# Side-chain replacements in a minibinder against a Bosea thermonuclease family protein

Target, a thermonuclease family protein from Bosea: MDPLNSSRNFLFGAAVLLFCPAVSSAQSYEFRPGQAVAIDGDTLRIGSQRIRLSAMDAPELSQVCRSDAGKATLCGRDSRDALAKLIREGVRCMVETHDRYGREVATCTNAAGLDIGREMIRQGWAVPYWRYGGARYSKAYDEALAADVGMHAGTFIDPEQWRRGERW

Starting minibinder: VAVTADDLRELLRELRRIARRMRDGERDGSEGVDDDDINRLHRKYHRRKAQLERSGGVSEEVRRAFRELRREIERFQQ

Here is the predicted structure of the unmutated complex.
Amino acid sequence: MDPLNSSRNFLFGAAVLLFCPAVSSAQSYEFRPGQAVAIDGDTLRIGSQRIRLSAMDAPELSQVCRSDAGKATLCGRDSRDALAKLIREGVRCMVETHDRYGREVATCTNAAGLDIGREMIRQGWAVPYWRYGGARYSKAYDEALAADVGMHAGTFIDPEQWRRGERW
Amino acid sequence: VAVTADDLRELLRELRRIARRMRDGERDGSEGVDDDDINRLHRKYHRRKAQLERSGGVSEEVRRAFRELRREIERFQQ
């Protein structure tokens, strides 16, 4: 939207230089307030780009959890809404990889300087993916468990089990 | 719900099975282990850790089982 803003850090690829996809540089995106939209608790959309937050897994958008009292809760929507709040004032993402469907996998920080994935986990709206670098979020996960926040205020099926069809 | 020494020993056995399958997969060229199993193992560990940290006065048997499990998890992450 605003490629000429003086505060942005991004790589210009001139058309003549298209043969050299950023092999030597980390791709970084900076987004102004209101440009990013949370699709679910671990994915945001910015223009035509989809950004998957690295090293964490959020409940599916349609996923249901249970409160301490056993009542159904809309944890997938609550997780999406928590992400929306974190990205509201702007986002900077450092791309780590991408998949063949055009999604970028990135670590993102918000305008307050918070690691968004870490904060989602600390608030109890996501769990780390330890296999894919999630060990860096273990402390935030321990904090969420100790505070019984978010999904940890009750019970839930792990997001990967929910995706496989596990239900109560 | 109280964490028992048997709970912790079962988790340690699961860790050792996963670690063995990873070594065997490297030899055979197969993956040998589902990524979801690794993530589930770590989530179980952290949940047990949190439960123990809330508990006052856990038995020495439980503490010993947890210390062994913690050492193996840390080694596994290396």

All structures and effects described here came from computational prediction, and no binding was measured.

## Step 1: R43F, H46Y and R54Y

The replacements R43F, H46Y and R54Y, all in the binder's second helix, sent computed binding sharply down. R43 had formed salt bridges with target D158 and E160, H46 had lain against target W130 and Y141 while hydrogen-bonding to D142, and R54 had paired with target D148. The variant could not be placed reliably, perhaps because uncharged rings suited these acidic partners poorly. The starting design was retained.

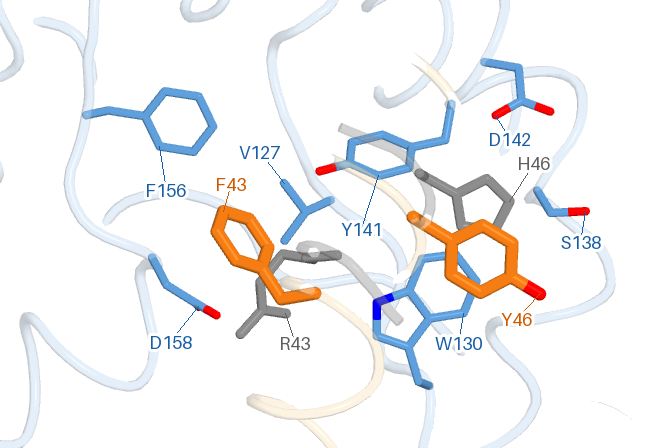
H46Y and R43F near target W130, Y141, D142 and D158, with old side chains in gray, new ones in orange and target residues in blue. The close-ups each come from a single predicted structure, whose polar contacts are dashed; some don't hold up in repeat predictions, and the text doesn't count them.

## Step 2: N39L and R54K

With N39L and R54K, computed binding fell far below that of the starting design. Binder N39 had hydrogen-bonded to the backbone of target W130 and R131, which a leucine side chain cannot do, whereas lysine preserved the charge at 54. No dependable complex emerged to show which change mattered, and neither was kept.

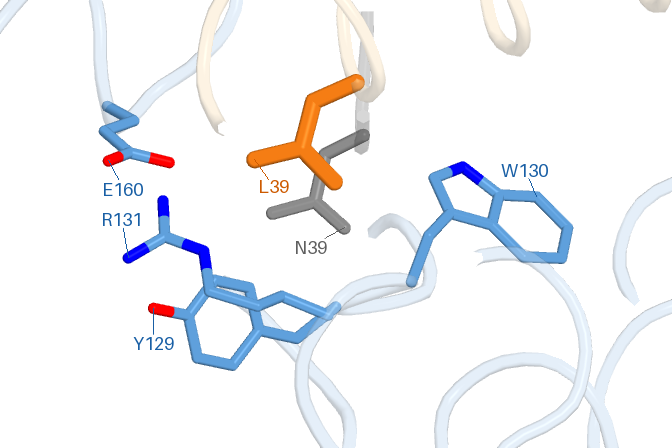
N39L beside target Y129, W130 and R131.

## Step 3: N39W, R43N and A50V

Combining N39W, R43N and A50V also caused a large drop in computed binding, and the set was discarded. Tryptophan put a bulky ring where asparagine had met the target backbone, N43 lacked the charge to pair with target D158 and E160, and valine enlarged the residue facing target L145. The binder's position was too uncertain to separate these effects.

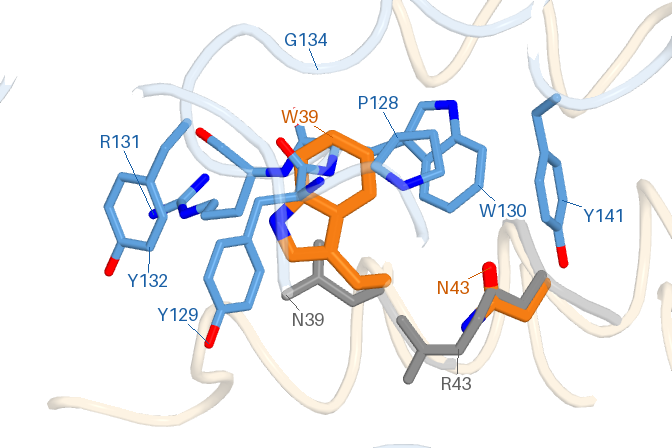
R43N and N39W, with the variant overlaid on the earlier pose, near target Y129, W130, R131 and Y141.

## Step 4: I38L and H46E

Computed binding went down steeply after I38L and H46E. The binder adopted a different pose, with L38 against target W130 where I38 had met R131. E46 lost the histidine's contacts with target W130 and Y141 and brought a negative charge close to D142. Repulsion in place of a hydrogen bond was a plausible cause, and the pair was dropped.

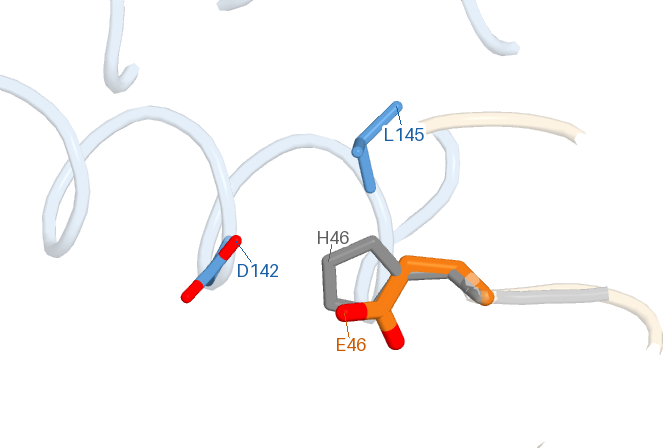
H46E near target D142 and L145, with the old binder overlaid on the new pose.

## Step 5: D35P, E53L and R54K

D35P, E53L and R54K together lowered computed binding greatly, leaving the starting design in place. Binder D35 had made a salt bridge with target R131 and a hydrogen bond with Y132, and proline could supply neither. E53 had had no stable target partner. Losing the aspartate may have mattered, but the variant gave no trustworthy pose in which to check.

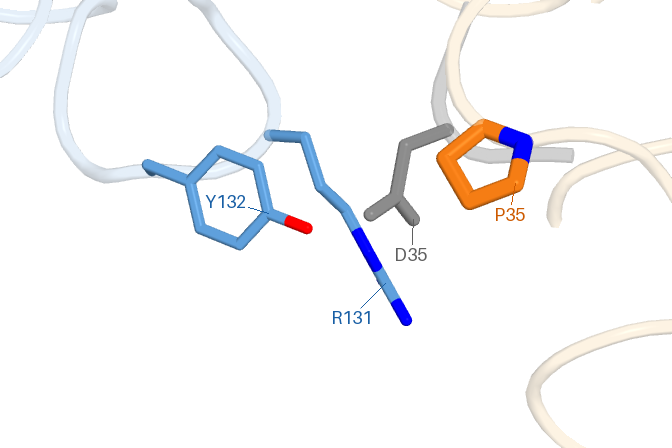
D35P beside target R131 and Y132, with the variant overlaid on the earlier pose.

## Step 6: H42R, R54I and Q77E

The replacements H42R, R54I and Q77E were rejected after a large fall in computed binding. Binder H42 had rested against target W130, which Q77 in the third helix only grazed. Arginine exchanged the compact ring for a long charged chain, while isoleucine could not reproduce the salt bridge from 54 to target D148. The new contacts could not be established.

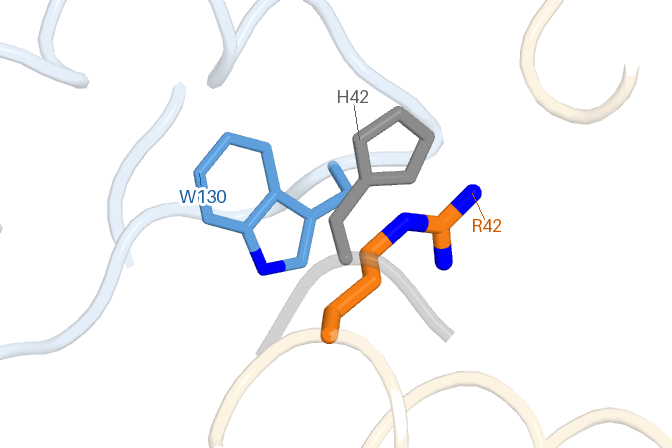
H42R next to target W130.

## Step 7: D36E, A50M and R54K

Under D36E, A50M and R54K, computed binding went down, and none was carried forward. Binder E36 kept the salt bridge to target R164 and added a hydrogen bond to Q161, but its charge still lay near E160. M50 only brushed target L145 and A146, and K54 lacked the arginine's bonds to D148 and the L145 backbone. Looser contact at this end of the helix may have outweighed the gain.

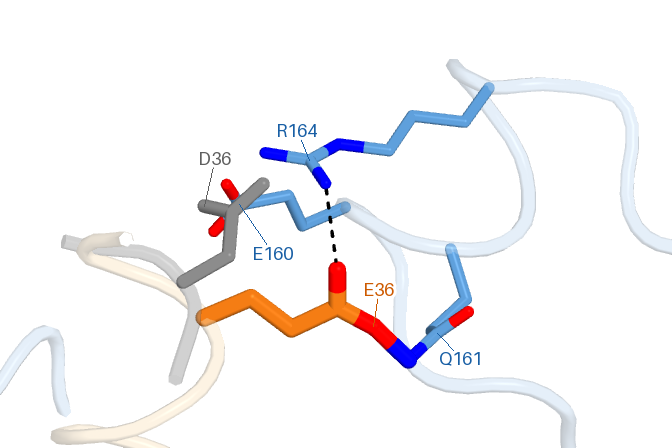
D36E among target E160, Q161 and R164.

## Step 8: D36V and A50V

D36V and A50V raised computed binding by a large margin, and this variant became the best design so far. Binder V36 gave up the salt bridge to target R164 but fitted against E160, Q161 and R164, without an acid next to E160. V50 reached target D142 and A146 as well as L145.

Elsewhere, binder V33 and R54 gained hydrogen bonds to target R131 and A146, respectively, while N39 lost its contact with Y129 and its bond to W130. Relieved repulsion and a closer fit probably helped, although neither valine was tested alone.

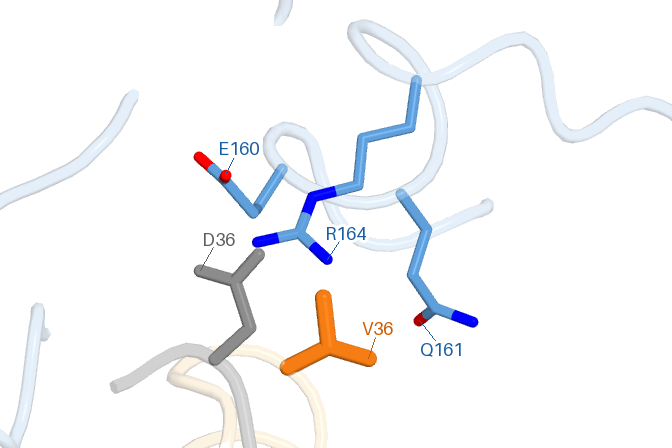
D36V facing target E160, Q161 and R164.

## Step 9: M22E, R54K and Q77R

Adding M22E, R54K and Q77R to the two valines took computed binding up again, and all were carried forward. In the binder's first helix, E22 turned a marginal contact with target R131 into a salt bridge. R77 lay against target W130, whereas Q77 had by then met A135. K54 kept contact with target A146, including the backbone hydrogen bond, but lost the bonds to L145 and D148. The gains at 22 and 77 may have compensated, and the earlier losses involving R54K evidently did not rule out lysine.

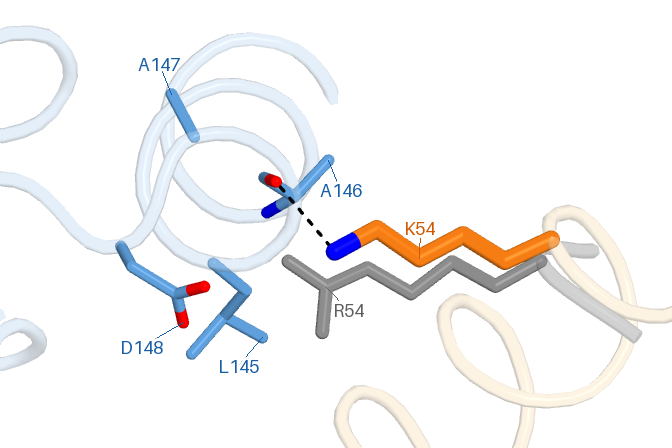
R54K beside target L145, A146 and D148.

## Step 10: N39D, R40K and R47K

Relative to the step 9 design, N39D, R40K and R47K brought computed binding down and were not retained. Binder D39 stayed against target W130 and gained a hydrogen bond to its backbone. The lysines made only glancing contacts, as the arginines had, K40 with target D158 and Q161 and K47 with L145. Binder R43 even gained a salt bridge to target D158, so the contacts did not explain the decline.

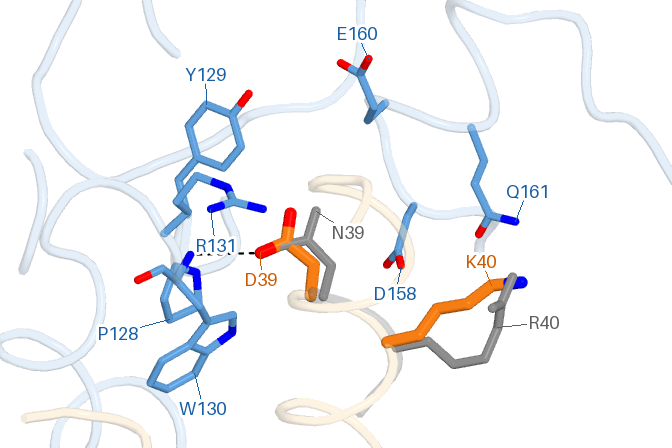
N39D and R40K near target W130, R131, D158 and Q161.

## Step 11: R43K and S55A

A large decrease in computed binding followed R43K and S55A, which were both discarded. In the best design so far, R43 lay against target F156 and hydrogen-bonded to its backbone; K43 only skimmed that region. Binder R77 also left target W130, and binder D35 came near the like charge of target E160. Loop position 55 had no lasting target contact in either form, and the cause could not be assigned to one replacement.

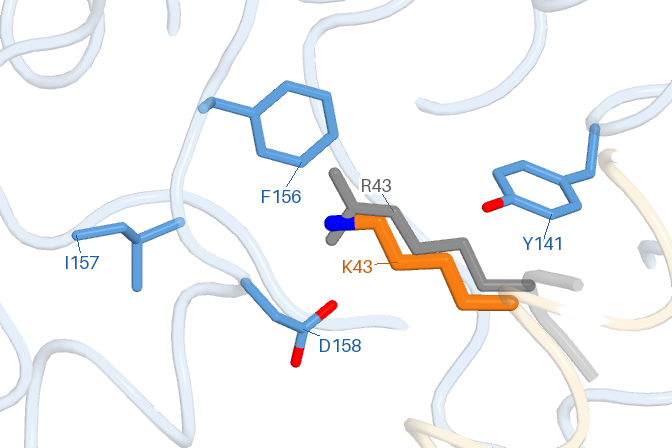
R43K near target Y141, F156 and D158.

## Step 12: V33I, D35L and R77M

With V33I, D35L and R77M, computed binding declined, so the step 9 design stood. Binder I33, in a loop, lost the backbone hydrogen bond to target R131. L35 touched target Y129 and E160 but could not keep the aspartate's bonds to R131 and Y132, and M77 made only faint contact with W130. Nonpolar contact apparently did not repay these losses.

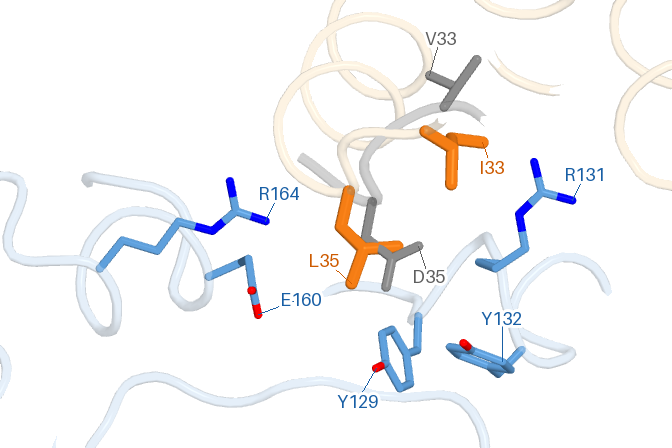
D35L and V33I near target Y129, R131, Y132 and E160.

## Step 13: E22D, V36A and K54R

E22D, V36A and K54R drove computed binding far down and were set aside. The shorter D22 no longer paired with target R131, A36 met target D158 and Q161 but lost E160 and R164, and R54 found no steady partner. The pose shifted, taking binder H46 off target W130 and Y141. Shortening the side chains at 22 and 36 may have unseated the binder.

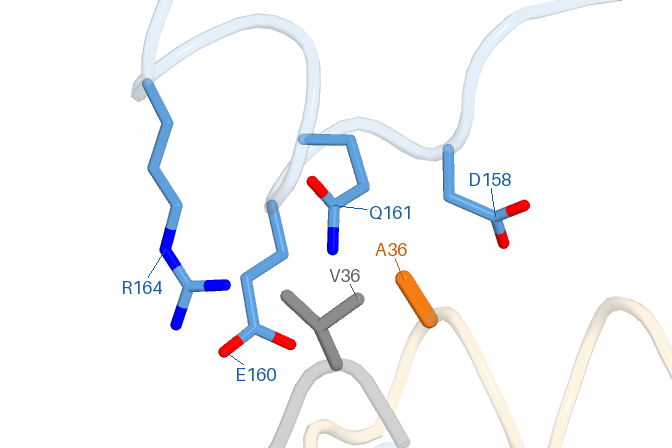
V36A near target D158, E160, Q161 and R164.

## Step 14: I38L, H42R and R43K

Computed binding dropped heavily with I38L, H42R and R43K, and no credible pose remained. The replacements altered the binder's light contact from 38 to target R131, its ring contact from 42 to W130, and its link from 43 to F156. H42R had now appeared in two heavy losses, which cast suspicion on it without isolating it. None was kept.

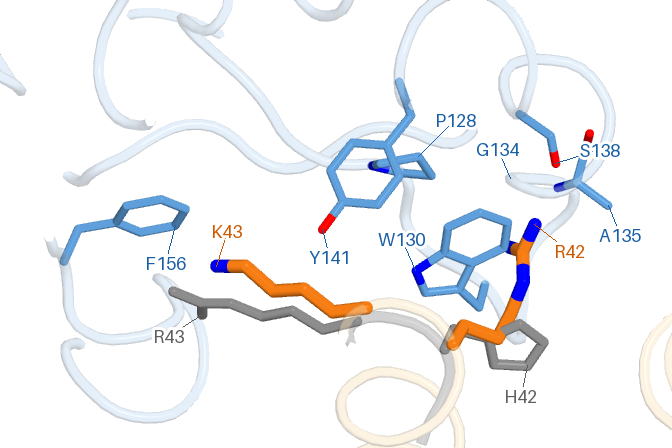
R43K and H42R, with the variant overlaid on the earlier pose, near target W130, Y141 and F156.

## Step 15: R43K and R47L

Pairing R43K with R47L left computed binding essentially unchanged, and the step 9 design was kept. Binder K43 again lost the hydrogen bond to target F156, while L47 settled against target L145, which the arginine had scarcely reached. That hydrophobic contact may have offset a cost at 43, or lysine may have cost little. Either way, R43K did not always bring the decline seen in step 11.

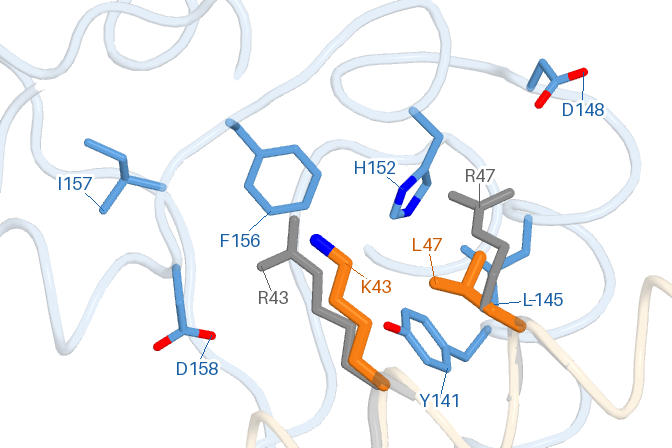
R43K and R47L near target Y141, L145, H152 and F156.

## Step 16: R21H, I38L and R75A

After R21H, I38L and R75A, computed binding held about level, and the variant was not adopted. Binder positions 21 and 75 had no persistent target contact before or after. L38 sat more fully against target W130 and R131, and binder N39 gained a hydrogen bond to target D158, but binder D35 lost its bond to target Y132. This tolerance of I38L pointed toward its companion replacements as the causes in steps 4 and 14.

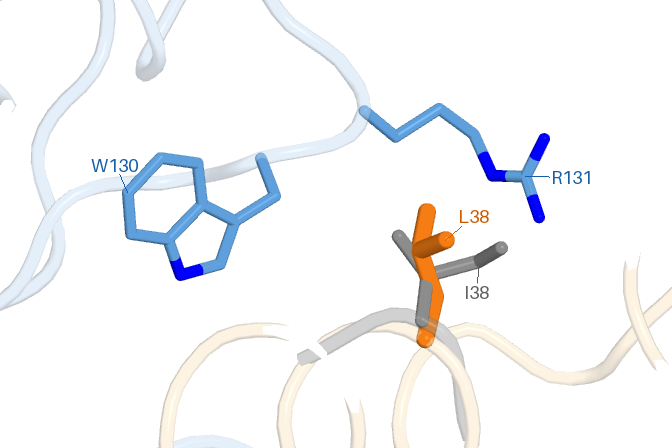
I38L beside target W130 and R131.

## The final design and the preferences of the target

The best design overall came from step 9 and carried M22E, D36V, A50V, R54K and Q77R. Its interface was predicted with confidence, and its computed binding was far above that of the start.

Final minibinder: VAVTADDLRELLRELRRIARRERDGERDGSEGVDDVDINRLHRKYHRRKVQLEKSGGVSEEVRRAFRELRREIERFRQ

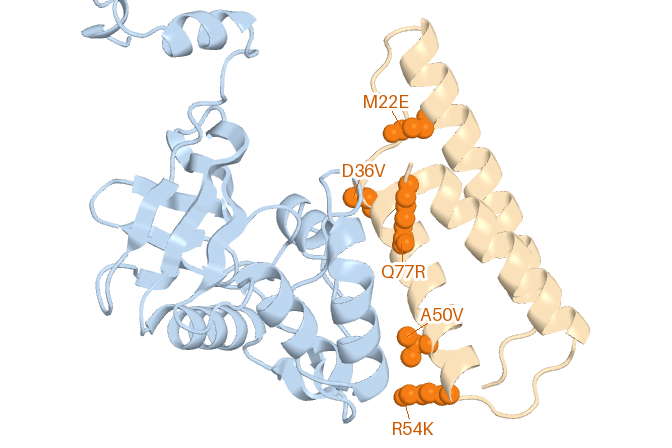
The whole final complex, with the target in pale blue, the binder in pale orange and side chains that differ from the start as orange spheres.

Because replacements were always combined, preferences at single positions remained inferences. The predictions favored a binder that surrounded target W130 with N39, H42, H46 and R77, with H46 also meeting target Y141 and D142. They favored acids opposite the target's arginines: E22 and D35 at R131, and D34 at R164. On the other side, binder K49 paired with target D142, while R43 and K54 bonded to the target backbone at F156 and A146. Compact, branched valines suited position 36, against target E160, Q161 and R164, and position 50, against L145 and A146. Leucine was tolerated at 38 and 47, as was lysine at 43 alongside L47.

The predictions argued against acids at binder 36 or 46, close to target E160 and D142, and against shortening E22 or V36. They also disfavored variants that lost the carboxylate at 35 or the histidine at 42 or 46, or placed a large hydrophobic side chain at 39.